Mutational analysis of a nanobody designed against a DUF982 protein

The target was a DUF982 domain-containing protein from Hyphomicrobiales: MRDSWETPVKVMFNGDTRDSASTMDAADCVFSCCPEESGPVYDTAMRCFAEVFDERQSPTKARDAFVELIESSPSIEIVATR

The starting nanobody, numbered sequentially like the target, was: QVQLVESGGGLVQAGGSLRLSCVVSGSVFGGYLMGWYRQAPGKQRELVAAIHYGGNTFYVDSVKGRFTISKDNAKKTVYLQMNSLKPEDTADYFCNLWLRADGAEVVWGQGTQVTVSS

None of these binders was made or assayed; all structures and binding effects are predictions.

The first mutant was A50L+F58L+G103T. In the binder, Ala50 had grazed target Phe31, Phe58 had rested against target Phe31, Tyr42 and Met46, and Gly103 had no steady partner. Modelled against the target, it showed a large loss in affinity. No reliable pose emerged, and no single mutation could be blamed, so the starting design remained the baseline.

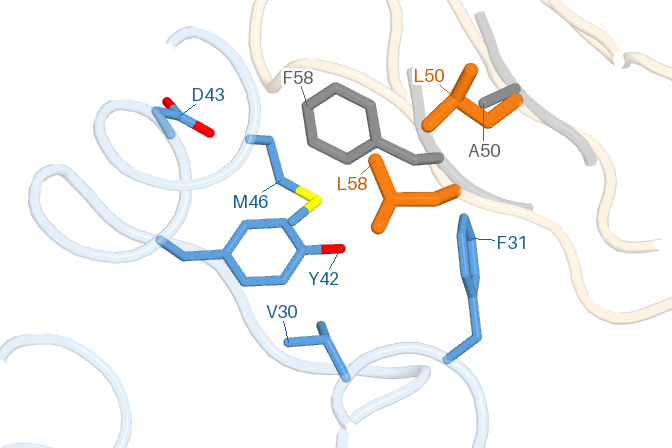
F58L and A50L, with old side chains gray, new ones orange, and target residues including Phe31, Tyr42 and Met46 blue. Throughout, dashed lines are the polar contacts of just the one model drawn; the text counts only contacts that most of the models share.

R100Y+G103S altered CDR3, where Arg100 had formed a salt bridge with target Asp25. The pair was expected to leave the complex about as stable and was not kept. Tyr100 hydrogen-bonded to target Asp25 and leaned on Met24, perhaps compensating for the lost charge pair, while Ser103 stayed free.

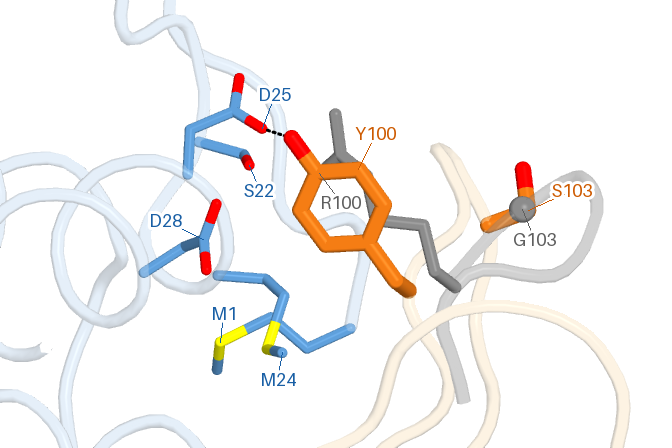
R100Y+G103S near target Met24, Asp25 and Asp28.

Y32V replaced a CDR1 tyrosine that had only brushed target Met24. Placed in the baseline, it seemed inconsequential for predicted binding and was set aside. Val32 settled against target Met24 and Asp28, but binder Leu33 lost target Phe53, changes that may have cancelled out.

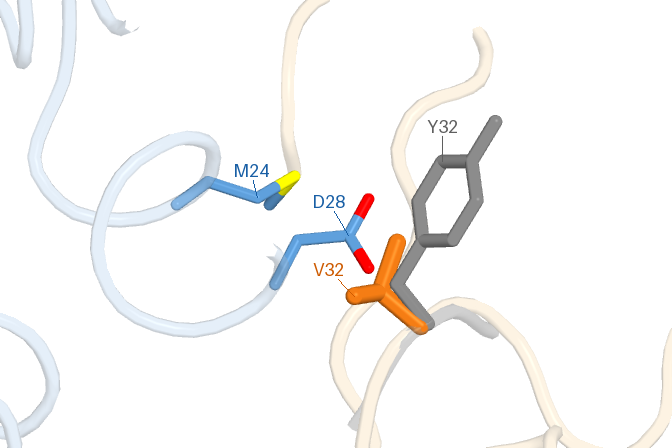
Y32V beside target Met24 and Asp28.

In W98L+A104L, both in CDR3, the tryptophan had covered target Asp3, Met24 and Phe53, and the alanine had made no lasting contact. The computed result was a large loss in affinity, with no dependable pose. Removing the broad indole may have left this binder too little nonpolar surface, although the two mutations were not separated.

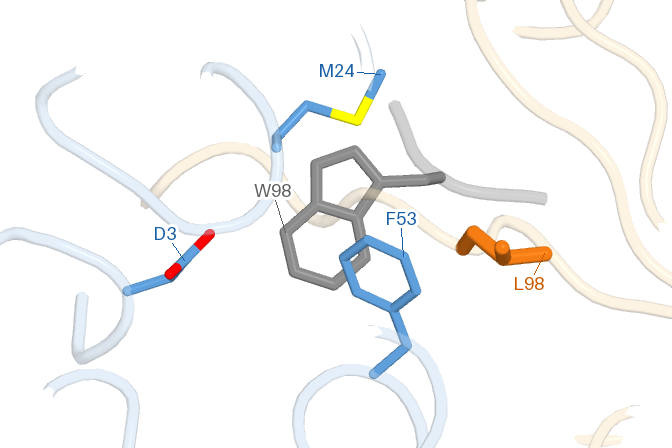
W98L laid onto the earlier pose, with target Asp3, Met24 and Phe53.

G31I+A50W+A104L changed a small residue in each CDR; only binder Ala50 had reached the target, lightly, at Phe31. The combination was expected to strengthen the complex and became the baseline. Trp50 spread across target Phe31, Met46, Phe49, Ala50 and Phe53, Leu104 met target Met24 and Phe53, and Ile31 found no partner. Binder Tyr32 gained contacts, including a hydrogen bond to the target Met24 backbone, whereas framework Arg45 lost its polar links to target Asp54 and Arg56. Burial of the target's nonpolar helical surface probably supplied the gain.

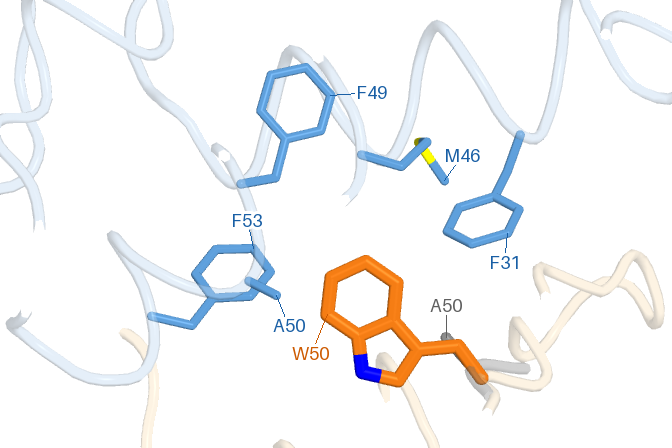
A50W among target Phe31, Met46, Phe49, Ala50 and Phe53.

Before Y53F+R100G+L104D, binder Tyr53 had skimmed target Asp28, Arg100 had touched target Met24 and paired with Asp28, and Leu104 had covered target Met24 and Phe53. In the baseline, these mutations appeared unfavorable to predicted binding. The new phenylalanine still skimmed target Asp28, but Gly100 and Asp104 hardly reached the target, and binder Tyr32 lost contacts. Putting a carboxylate where leucine had covered nonpolar side chains was one plausible cost.

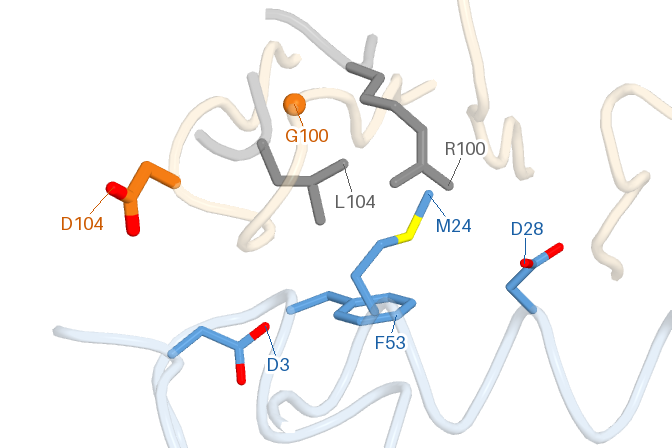
L104D and R100G near target Asp3, Met24, Asp28 and Phe53.

L33K+W50Y replaced binder Leu33, which had lain against target Phe31 and Phe53, and the tryptophan that shared those partners. Modelling gave a large loss in affinity and no credible pose. A charge beside the aromatic patch, a smaller ring over it, or both could have been responsible.

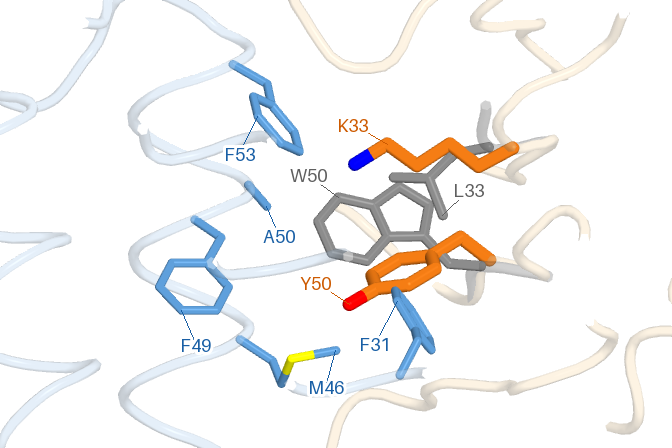
L33K+W50Y laid onto the earlier pose, with target Phe31, Met46, Phe49 and Phe53.

L33M exchanged the same CDR1 leucine, between target Phe31 and Phe53, for another nonpolar residue. It was expected to weaken the complex greatly. Met33 kept target Phe31 but lost Phe53, as did binder Tyr32, although binder Arg45 regained its polar links. The branched leucine may have fitted better than a flexible chain, but the contacts did not explain so large a penalty.

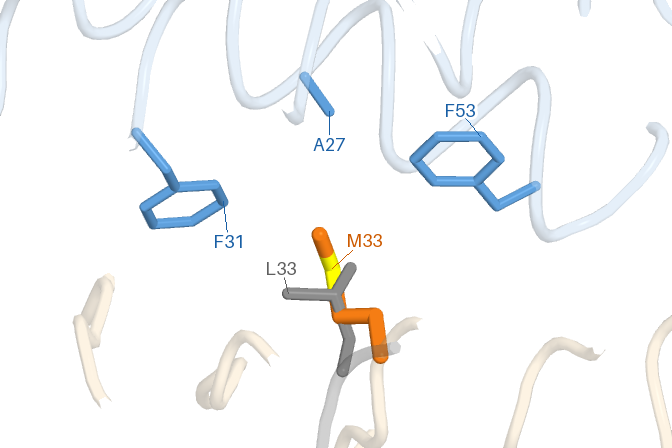
L33M beside target Ala27, Phe31 and Phe53.

W50P replaced the CDR2 indole that had stretched from target Phe31 to Phe53. It seemed unfavorable to modelled binding. Pro50 retained only target Phe31, and the pose shifted, drawing binder Tyr32 off target Met24 and Asp28. Proline was probably too small to span the patch.

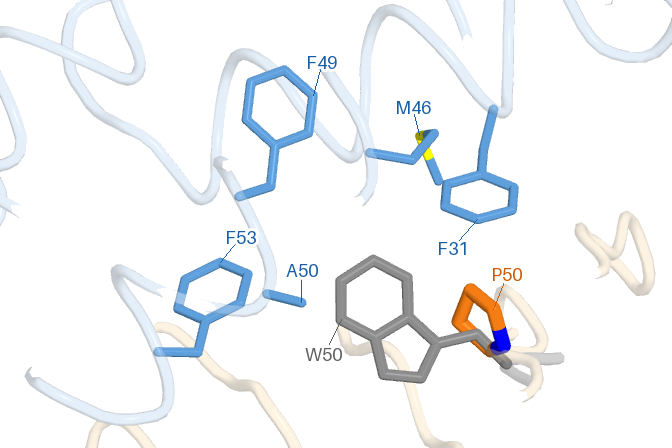
W50P with target Phe31, Met46, Phe49, Ala50 and Phe53.

In Y53E+G103N+L104A, binder Tyr53 and Gly103 had made glancing contact with target Asp28 and Met24, respectively, and Leu104 had bridged target Met24 and Phe53. The mutant showed a computed loss in affinity. Glu53 sat near the like-charged target Asp28, Asn103 grazed target Arg2, and Ala104 kept only target Met24. Both repulsion and reduced burial may have contributed.

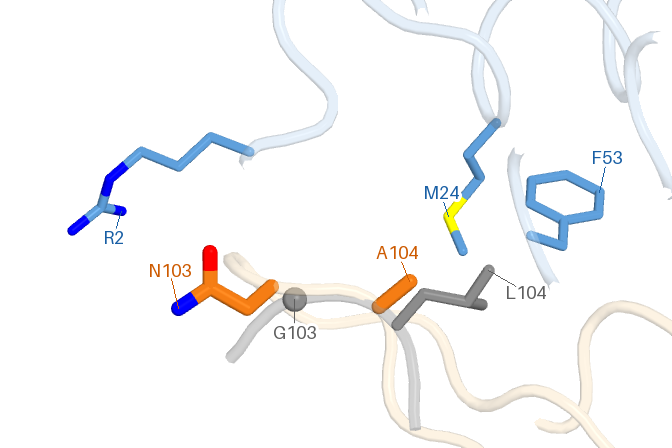
L104A and G103N near target Arg2, Met24 and Phe53.

F58R replaced the CDR2 ring that had rested on target Phe31, Tyr42 and Met46. It was expected to weaken the complex severely. The binder could no longer be placed with confidence, suggesting that this largely nonpolar site did not accept a flexible, charged substitute.

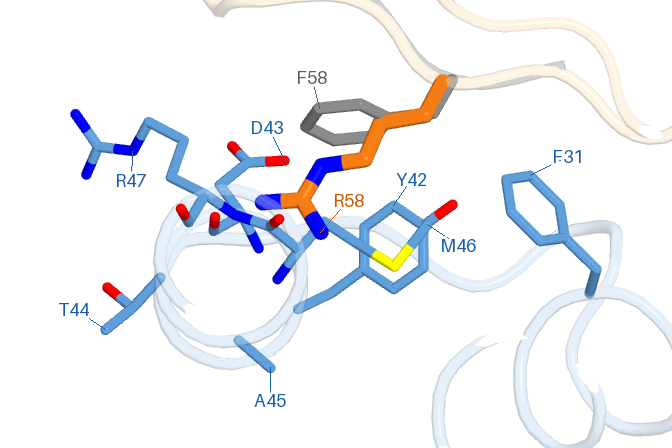
F58R laid onto the earlier pose, with target Phe31, Tyr42, Asp43 and Met46.

W98L was then made alone, in a baseline where Trp98 contacted only target Phe53. It appeared favorable to predicted binding and was carried forward. Leu98 reached both target Met24 and Phe53. In the framework, Tyr37 regained its hydrogen bond to the target Ala50 backbone and Arg45 its salt bridge to target Asp54, although binder Tyr32 and Leu33 lost target Phe53. Because Leu98 and Leu104 had fared badly in the starting design, the smaller residue probably helped only once Trp50 anchored the interface, though Ile31 also distinguished the two backgrounds.

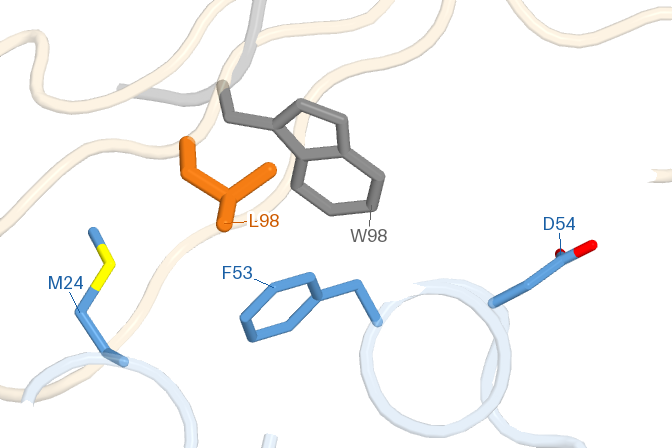
W98L beside target Met24, Phe53 and Asp54.

F58L put an aliphatic side chain in place of the ring adjoining target Phe31, Tyr42 and Met46. Evaluated against the target, it gave a large predicted loss in affinity. Leu58 held target Phe31 and Met46 but not Tyr42, so the site seemed to require the reach or flat face of a ring as well as hydrophobicity.

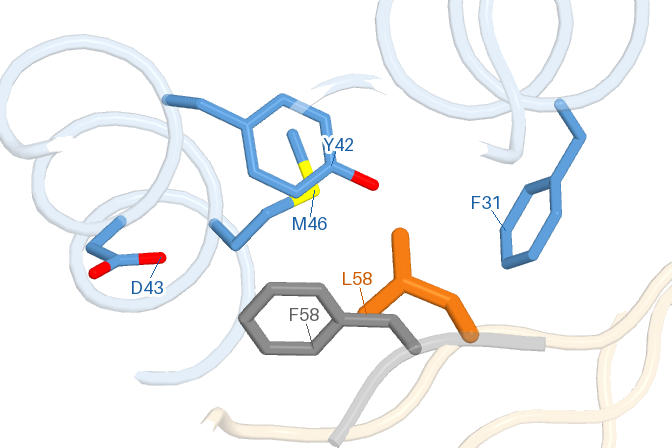
F58L with target Phe31, Tyr42 and Met46.

W50A+H52F+R100S replaced the binder's central tryptophan, His52, which had hydrogen-bonded to target Asp28 and touched Phe31, and Arg100, then paired with target Asp25. The complex was expected to be much weaker, and no trustworthy pose was found. Nonpolar burial and polar pairing were presumably lost together, in unknown proportions.

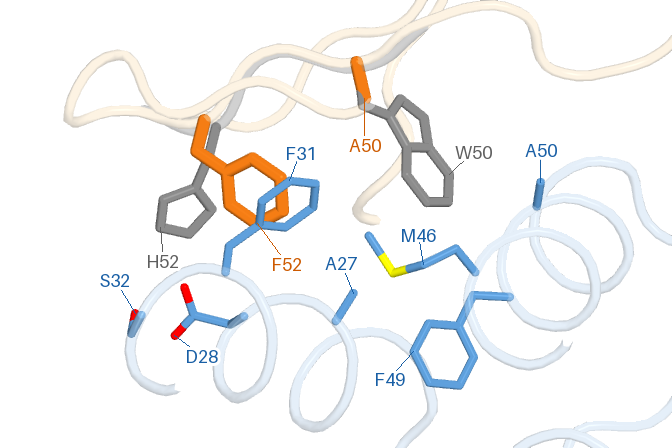
H52F and W50A laid onto the earlier pose, with target Asp28, Phe31, Met46 and Phe49.

In T57M+F58M+R100F, binder Thr57 had brushed target Phe31, Phe58 had occupied its site by target Tyr42, and Arg100 had paired with target Asp25. The set seemed highly unfavorable to predicted binding and yielded no reliable pose. Loss of the Phe58 ring was the likeliest cause, given the single mutants at that position.

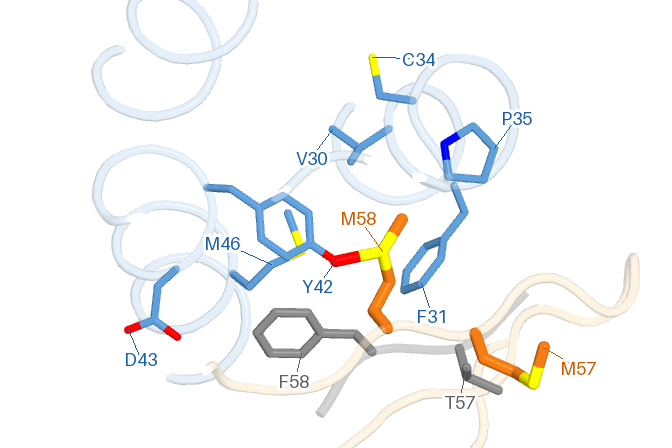
F58M and T57M near target Phe31, Pro35, Tyr42 and Met46.

F29S+I31T changed two CDR1 residues that had lacked stable target contacts. The mutant showed a computed gain in affinity and became the baseline. Thr31 lay against target Asp28, Ser29 remained free, and binder Tyr32 lost target Met24. A small polar residue may have suited this acidic edge, but neither mutation was examined alone.

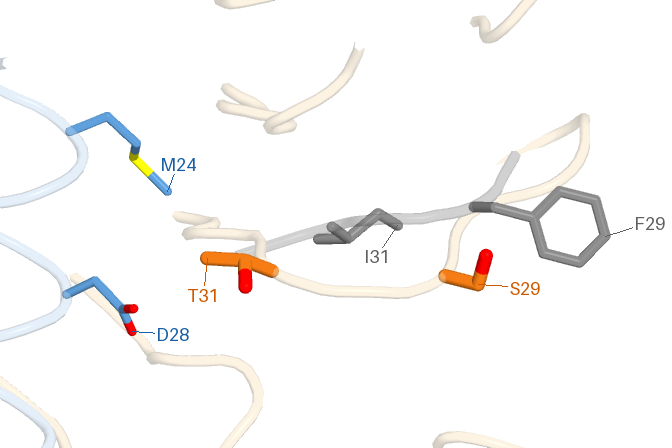
F29S+I31T near target Met24 and Asp28, with the old binder laid onto the new pose.

Y53W+T57S+F58L fell within CDR2, where Tyr53 and Thr57 had lightly touched target Asp28 and Phe31, respectively, and Phe58 had engaged target Phe31, Tyr42 and Met46. It was expected to weaken the complex greatly. Trp53 had no steady partner, Ser57 remained marginal, and binder Thr31 lost target Asp28. Leu58 picked up target Pro35 but again missed Tyr42, probably repeating the cost of F58L alone.

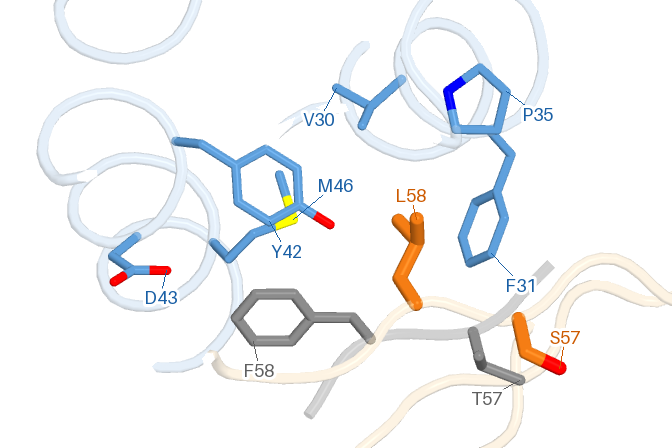
F58L and T57S near target Phe31, Pro35, Tyr42 and Met46.

Y53F removed the hydroxyl from a binder residue that had just reached target Asp28. In the baseline, it seemed inconsequential for predicted binding and was not retained. The contact stayed faint, suggesting that the hydroxyl contributed little.

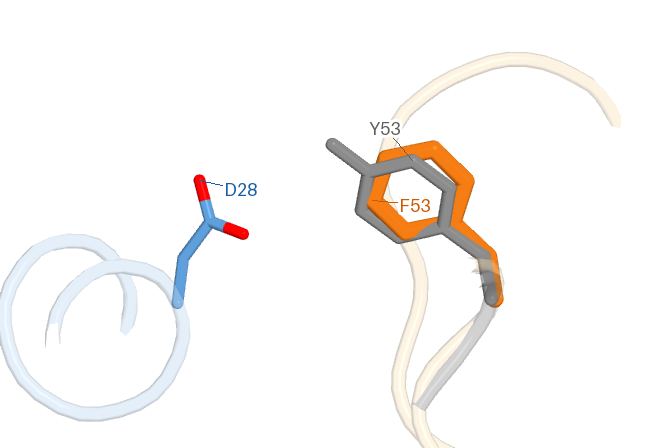
Y53F beside target Asp28.

The best design carried F29S+G31T+A50W+W98L+A104L, had a confidently modelled interface, and was predicted to bind far better than the starting nanobody: QVQLVESGGGLVQAGGSLRLSCVVSGSVSGTYLMGWYRQAPGKQRELVAWIHYGGNTFYVDSVKGRFTISKDNAKKTVYLQMNSLKPEDTADYFCNLLLRADGLEVVWGQGTQVTVSS

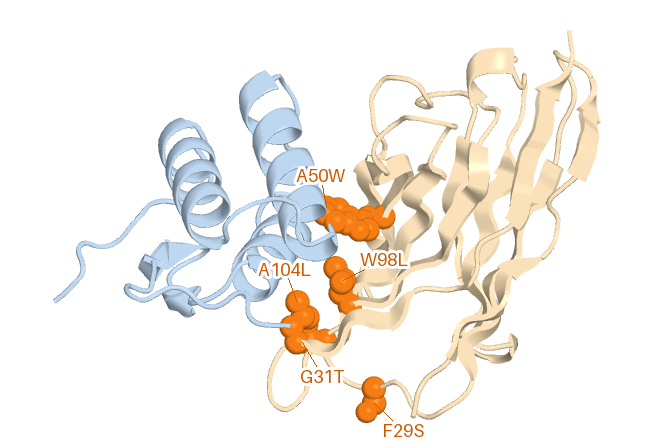
The final complex, with the target pale blue, the binder pale orange, and side chains that differ from the start as orange spheres.

Overall, the predictions favored close nonpolar coverage of the target's helices. Binder position 50 did best with tryptophan, spanning target Phe31, Met46, Phe49, Ala50 and Phe53, and position 58 with phenylalanine, reaching target Tyr42. Leucine suited position 33, against target Phe31, and, with Trp50 present, positions 98 and 104, over target Met24 and Phe53. Around this core, binder Thr31 and His52 met target Asp28, Arg100 paired with target Asp25, and framework Arg45 with target Asp54, although tyrosine at 100 was tolerated in an early double mutant. The predictions disfavored shrinking Trp50, removing the Phe58 ring, and even exchanging Leu33 for methionine. Mutants that brought charge into the nonpolar core or an acid near target Asp28 also fared poorly, though most carried other mutations as well.